Edits to a minibinder against a Hymenobacter Roadblock/LAMTOR2 domain

The target is a Roadblock/LAMTOR2 domain-containing protein from Hymenobacter, and the sequence used may be a single domain of it. The site combines a largely hydrophobic helical surface, the neighbouring strands and their connecting loops. No experiment underlies this work: all structures and effects on binding are computed.

Target: MRIPFLNQLVVKKITGDAVGASRSSAEALIRDLLRELPELVAVAVMDTASSKMVAAYTATAKFDPYKLPTRSTDLFRGLQRMLGAPWLQGQQVNDLVLVLDEQLHCLRPLSQGRQICYLVVLLADTNMSLVRDVLRRHTY

Starting binder: SKEVEKKLRKLLEELFKDVKKIMEDIANGKPGDKIKVGLSVGNVEVWPEAKMPESFVEKLADRFQDKLEEYAKRVN

Here is the predicted structure of the unmutated complex.
Amino acid sequence: MRIPFLNQLVVKKITGDAVGASRSSAEALIRDLLRELPELVAVAVMDTASSKMVAAYTATAKFDPYKLPTRSTDLFRGLQRMLGAPWLQGQQVNDLVLVLDEQLHCLRPLSQGRQICYLVVLLADTNMSLVRDVLRRHTY
Amino acid sequence: SKEVEKKLRKLLEELFKDVKKIMEDIANGKPGDKIKVGLSVGNVEVWPEAKMPESFVEKLADRFQDKLEEYAKRVN
Repeated sequence: MRIPFLNQLVVKKITGDAVGASRSSAEALIRDLLRELPELVAVAVMDTASSKMVAAYTATAKFDPYKLPTRSTDLFRGLQRMLGAPWLQGQQVNDLVLVLDEQLHCLRPLSQGRQICYLVVLLADTNMSLVRDVLRRHTY
Repeated sequence: SKEVEKKLRKLLEELFKDVKKIMEDIANGKPGDKIKVGLSVGNVEVWPEAKMPESFVEKLADRFQDKLEEYAKRVN
């Protein structure tokens, strides 16, 4: 029997370049997201300063989270620079959300902006507010 | 403060006005998937509306970052 609609999942475990407490916290976040979001496509936790992948997961070979670090951390650092003006009084990014047809991409800072989480979810049986709330609740 | 939030909203709306113009130019007026981009900072959240092909997302991210760098220079 062949299952033609299932993509072959090359990696079904959490990967990454970090070790120690930093890695453990990111892995715990990813496991919590996997538990609460059955439609999760991919998630990456990245170091803002170095652009290194702390931990990552993908449910499909069609989405490679390792293409995210440079662009997403550059984007977030740009936001931090814009918000660093003194008159903004330390306002911080809560999240950046992109809604595409049936996909939601959510970028949210972790560890006071020292890391970011980039989450991709299909919106088949869920909604934007739920996904944003799930990610927010597990943010460290 | 409410004054900071008001100024922040204006800044974010101006940023997205530039981004929206870029998105419309690139979309070429073609029908495509609806795209919404939301940015939440402090107590302020802005959501410009746009329509563009799905393959446009990476180009949008690049152009949005370019505008962020411009705005970072202007406010610092």

The binder has 76 residues. Its strand 1 pairs with the target strand spanning N94 to V99, while helices 1 and 2 rest against the target's helical surface. Each mutant is compared with the template, the best design up to that point. All edits are in the binder.

1. G42Y with V57N is expected to weaken binding. Binder G42, in the loop after strand 1, makes backbone hydrogen bonds with target Q92 and N94, and V57 in helix 2 grazes target L98 and L100. The mutant cannot be placed reliably. Tyrosine may strain the loop, or asparagine may suit the leucines poorly; the effects are not separated.

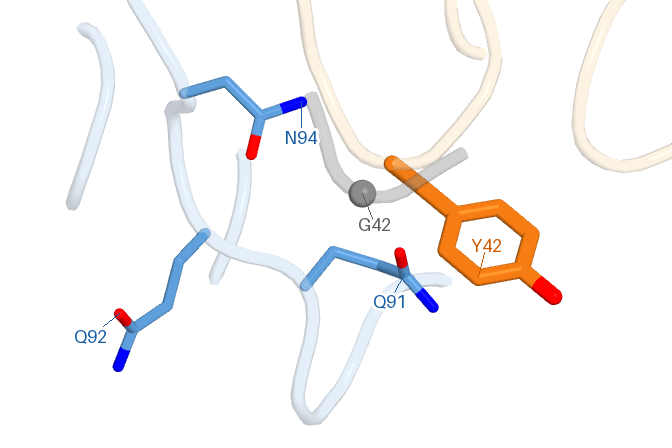
G42Y near target Q91, Q92 and N94, with the old side chain gray, the new one orange and target residues blue. In every panel, a dashed line is a polar contact in that particular model; the description keeps to bonds found in a majority of the models.

2. Predicted affinity following N76S is maintained relative to the template. The binder's C-terminal asparagine hydrogen-bonds to the backbone of target R81, whereas serine finds no lasting partner. This peripheral bond appears dispensable, and the template is unchanged.

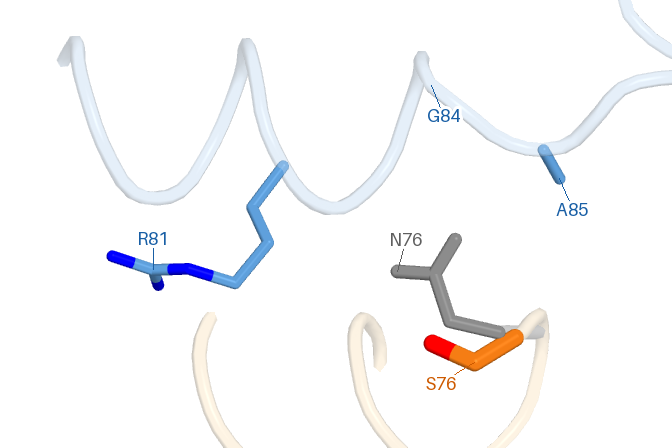
N76S near target R81, G84 and A85.

3. Relative to the template, S40D makes the modelled interaction weaker. Binder S40 in strand 1 pairs through its backbone with target N94 and D95 and also hydrogen-bonds to N94. No dependable binding geometry emerges with aspartate, possibly because it brings a negative charge beside target D95.

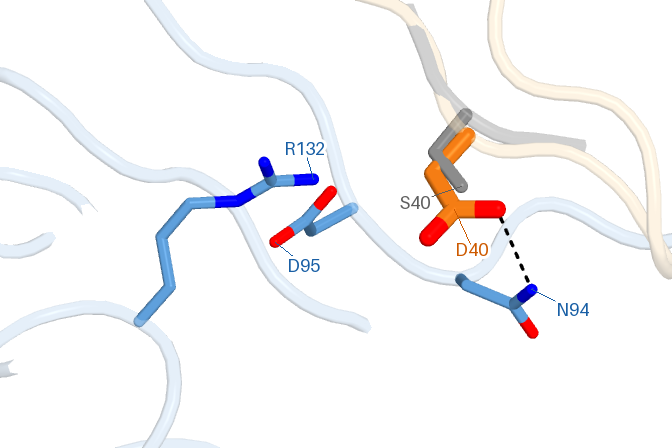
S40D near target N94, D95 and R132.

4. With K7M, binding holds steady in the model, and the edit is not adopted. Binder K7 in helix 1 lies against target W87, but methionine keeps no regular contact. The mutant also loses binder L11 against target W87, binder F64 against target L75, and the salt bridge from binder E69 to target R81. These losses do not explain the neutral result.

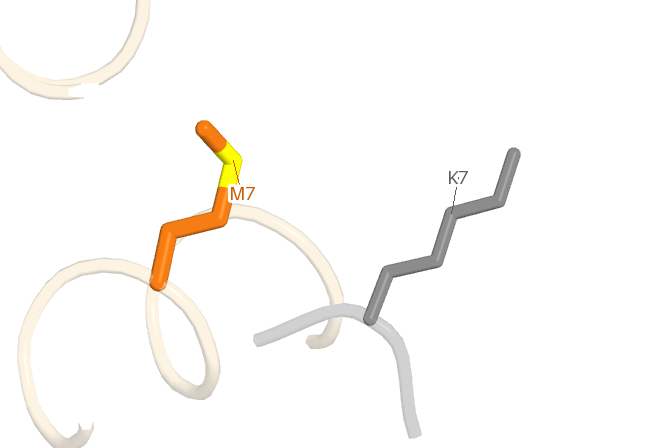
K7M, with the old binder overlaid on the new pose and no target residue near enough to draw.

5. V4D is expected to improve binding, and this mutant becomes the template. Valine, near the start of helix 1, contacts target L88 and Q89; aspartate meets target W87 as the binder shifts. Binder L8 moves from target L88 and Q91 to M82 and W87, binder L15 reaches target L75, and binder K7 leaves target W87. The gain may reflect this repacking, or a preference for a polar residue at the interface rim.

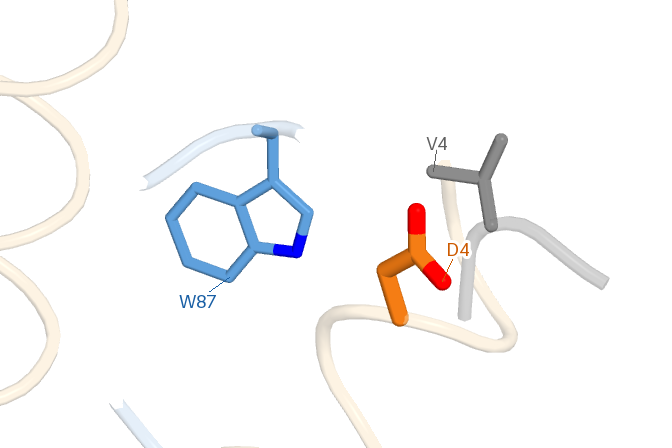
V4D near target W87, with the old binder overlaid on the new pose.

6. Following L11A, computed affinity decreases. Binder L11 in helix 1 lightly touches target R81 and M82, while alanine only brushes target W87. The binder moves, separating its L8 from target M82 and W87 and its D18 from target L75. Leucine's bulk probably helps seat the helix, so L11 stays.

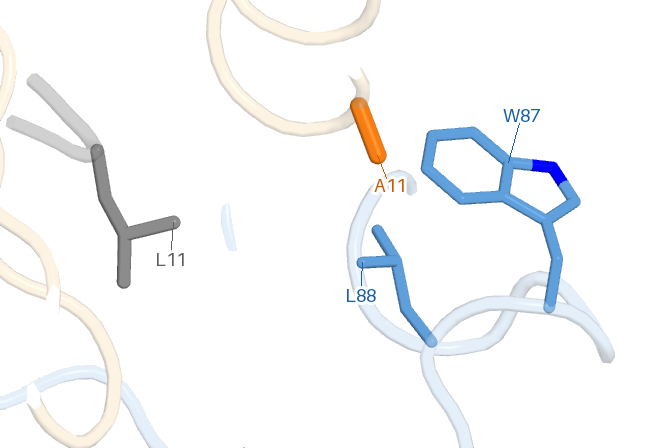
L11A near target W87 and L88, with the old binder overlaid on the new pose.

7. Together, I22K and V41T make the predicted interaction much weaker. Binder I22 in helix 1 contacts target R71 and Y118, and V41 in strand 1 contacts target L83 and Q91. The mutant's placement is uncertain. Lysine could repel the arginine, and threonine puts a hydroxyl beside a leucine, but neither edit is tested alone.

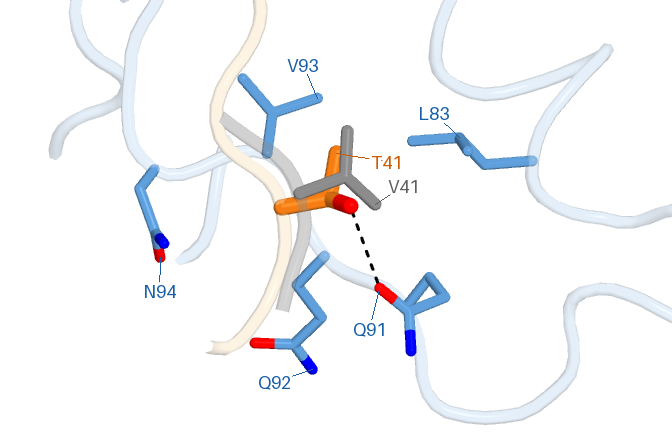
V41T near target L83, Q91, Q92, V93 and N94.

8. With G38V and Q65L, modelled binding rises sharply, and both edits enter the template. Position 38 in strand 1 keeps its backbone bond to target V97, and valine generally favors strands more than glycine does. In helix 2, Q65 has no persistent contact in the preceding template, whereas leucine lies against target D74 and L75. The pose shifts, returning binder K7 and L8 to their starting partners and taking binder L15 off target L75. A firmer strand and added nonpolar packing are both plausible causes.

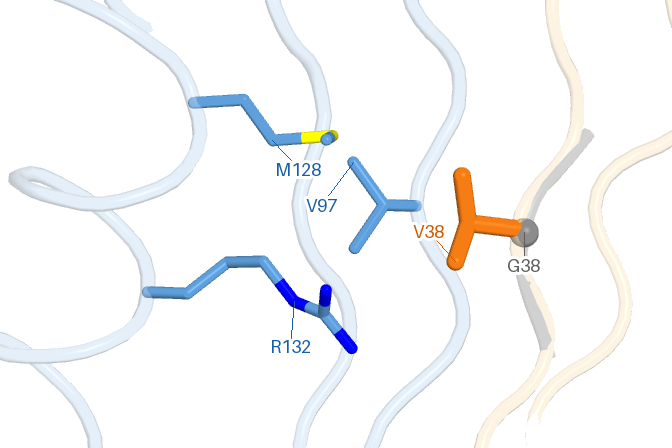
G38V near target V97, M128 and R132.

9. A61S is expected to weaken binding. Alanine in helix 2 skims target L75; serine instead contacts target R71, and binder V75 loses target W87. The hydroxyl may be ill suited to the leucine's vicinity, and serine is a poorer helix former. A61 is retained.

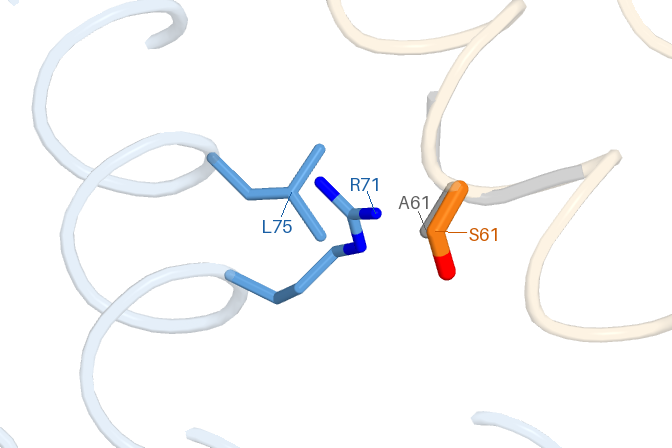
A61S near target R71 and L75.

10. Predicted affinity following L68F and V75I, both in helix 2, falls far below the template's. Binder L68 fits against target G78, L79 and M82, but phenylalanine meets M82 and L88. Binder V75 touches target M82, A85 and W87, none of which isoleucine holds. The pose changes, with binder L8 moving to target A85 and W87. One or both larger side chains probably overfill a close fit.

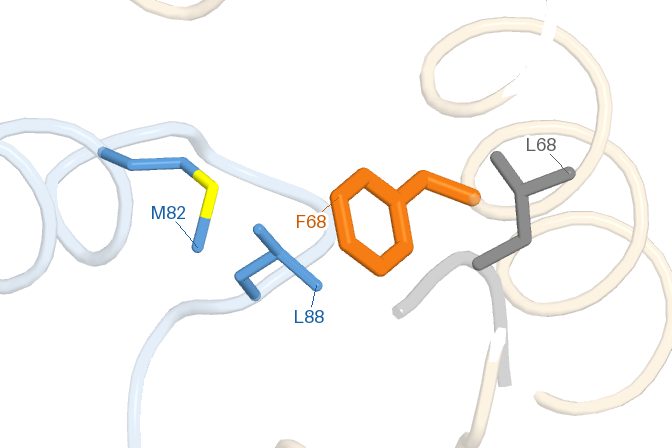
L68F near target M82 and L88, with the old binder overlaid on the new pose.

11. Relative to the template, D4T makes the computed interaction neither stronger nor weaker. Aspartate now only grazes target W87, and threonine similarly grazes target W87 and Q91. Negative charge thus seems unnecessary here, and another small polar residue serves. The template keeps D4.

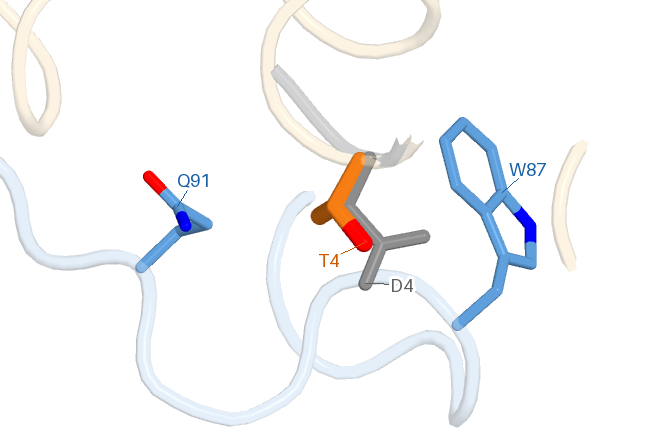
D4T near target W87 and Q91.

12. With L8E and E58D, binding drops steeply in the model. Binder L8 in helix 1 rests on target L88 and Q91; glutamate moves to target A85 and W87, hydrogen-bonding to the latter. In helix 2, the shorter D58 loses faint contacts with target L68 and R71. The binder shifts, bringing its L12 and L15 onto the target helix. Charge in a nonpolar patch may be costly, although the shortening at position 58 could also contribute.

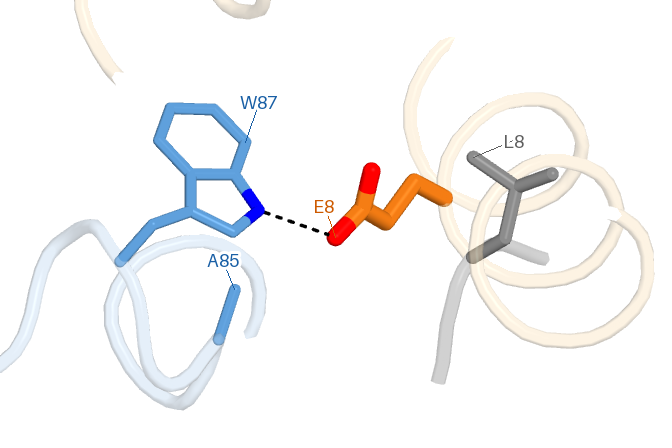
L8E near target A85 and W87, with the old binder overlaid on the new pose.

13. E69R is expected to weaken binding greatly. Binder E69 in helix 2 forms a salt bridge with target R81. Arginine lies against target W87 instead, and helix 1 is displaced, with binder L8 leaving target L88 and Q91. Replacing an attractive charge pair with a repulsive one is the likely cause.

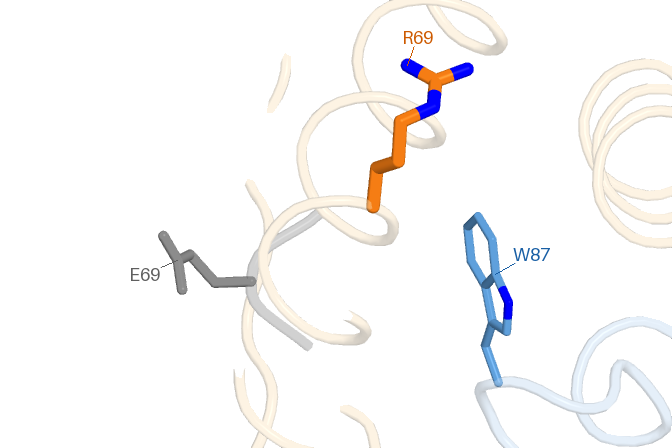
E69R near target W87, with the old binder overlaid on the new pose.

14. Following E45T and A72G, modelled affinity decreases markedly. Binder E45 in strand 2 bridges to target R132, though it also sits near the like-charged target D95; threonine engages neither. Binder A72 in helix 2 nestles against target R81 and M82, whereas glycine just reaches target W87 in an altered pose. The lost salt bridge, the lost methyl group or a more flexible helix could each be responsible.

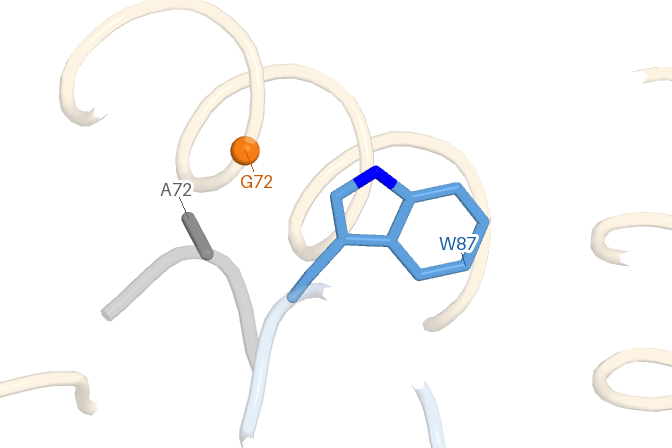
A72G near target W87, with the old binder overlaid on the new pose.

15. Compared with the template, F64N makes the predicted interaction far weaker. The phenylalanine in helix 2 covers target L75 and L96, and asparagine makes no stable contact. Binder I22 and M23 move onto this patch, while binder L39 loses target L79. A small polar side chain apparently cannot replace the ring between helix and strand.

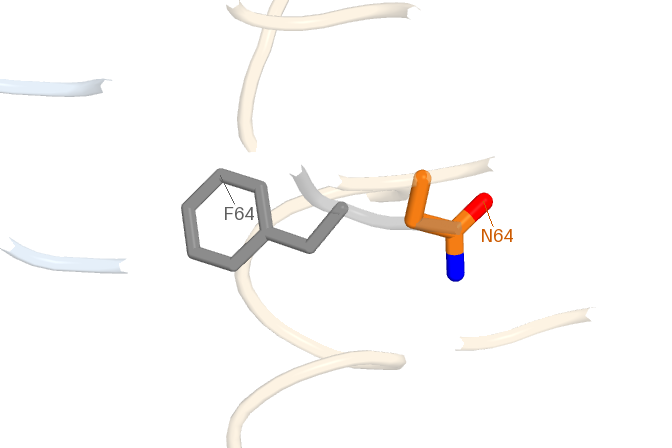
F64N, with the old binder overlaid on the new pose and no target residue near enough to draw.

16. With E58Y, computed binding drops substantially. Binder E58 only marginally contacts target L68 and R71, tyrosine has no consistent partner, and binder A72 loses target M82. These small changes do not account for so large an effect, although attraction between the glutamate and target R71 may matter.

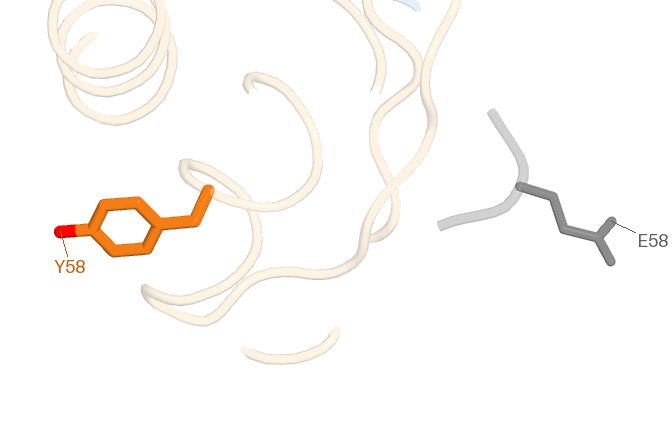
E58Y, with the old binder overlaid on the new pose and no target residue near enough to draw.

17. E69Q is expected to weaken binding. Glutamine gives up the salt bridge to target R81 and settles against target W87. The penalty is milder than with E69R, consistent with removing an attraction without adding a repulsion. E69 remains.

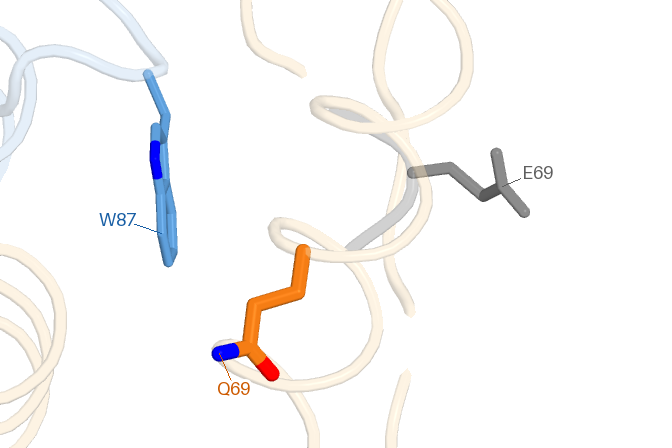
E69Q near target W87, with the old binder overlaid on the new pose.

18. Predicted affinity following P48A increases, and the edit is carried into the template. Neither residue at this strand 2 position touches the target persistently, so contacts offer no explanation. Alanine restores a backbone NH and relaxes proline's constraint, which may benefit the binder's own fold.

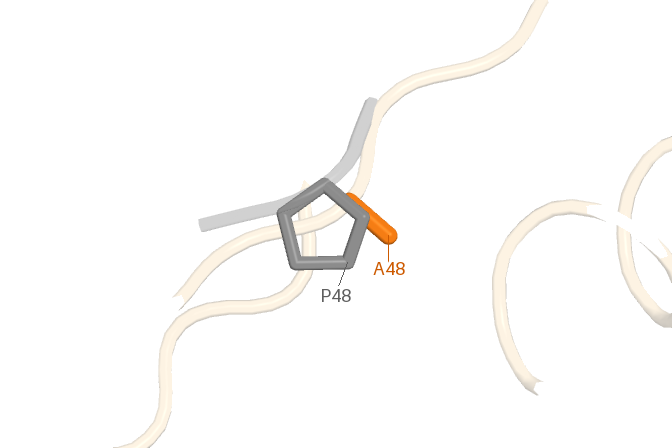
P48A, with no target residue near enough to draw.

19. Relative to the template, L11M with L15F leaves the modelled interaction about as strong. Both helix 1 leucines contact target M82. Phenylalanine preserves that contact, methionine touches target M82, L83 and L88 only lightly, and binder A72 loses target M82. This pair of large nonpolar residues is tolerated but not adopted.

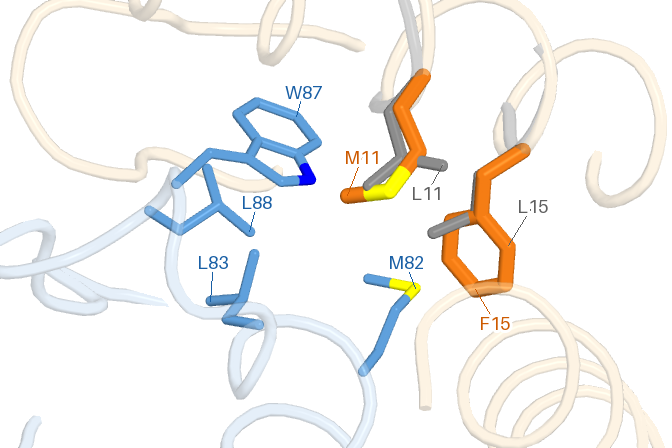
L11M and L15F near target M82, L83, W87 and L88.

The best design is mutant 18, carrying V4D, G38V, Q65L and P48A. It is predicted to bind far better than the starting binder, and its interface is modelled with confidence.

Final binder: SKEDEKKLRKLLEELFKDVKKIMEDIANGKPGDKIKVVLSVGNVEVWAEAKMPESFVEKLADRFLDKLEEYAKRVN

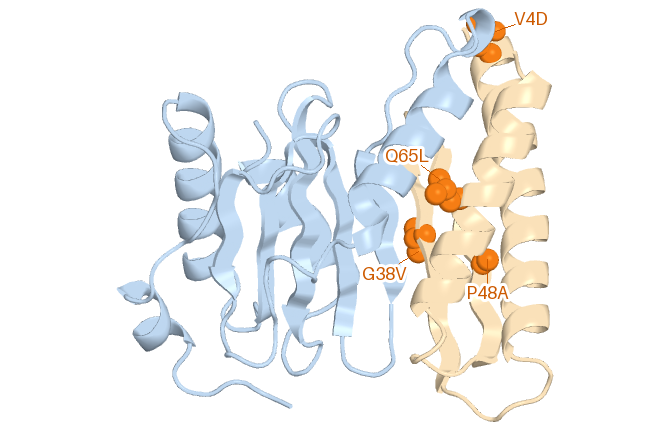
The final complex, with the target pale blue, the binder pale orange and side chains that differ from the start as orange spheres.

The predictions favor a binder that extends the target's sheet and covers the adjoining helix. Binder K36, V38, S40 and G42 supply backbone hydrogen bonds along target Q92 to V99, with serine preferred to aspartate at position 40. Binder L39 and V41 add nonpolar packing against target L79, L83, V93 and L96.

On helix 2, the predictions favor a large hydrophobic residue at binder position 64, against target L75 and L96, and alanine over serine at 61. Binder L65, L68, A72 and V75 continue the nonpolar face, although their edits are only tested in pairs. Helix 1 contributes L8, L11 and L15 around target M82 and L88. Away from this core, small polar residues suit binder position 4, and alanine is preferred to proline at 48.

Acidic binder residues meet the target's arginines in the final model: E69 pairs with R81, E58 and D62 with R71, and E45 with R132. The predictions argue against removing the negative charge at binder position 69, placing tyrosine at 58, shrinking L11 or F64, and enlarging L68 and V75 together.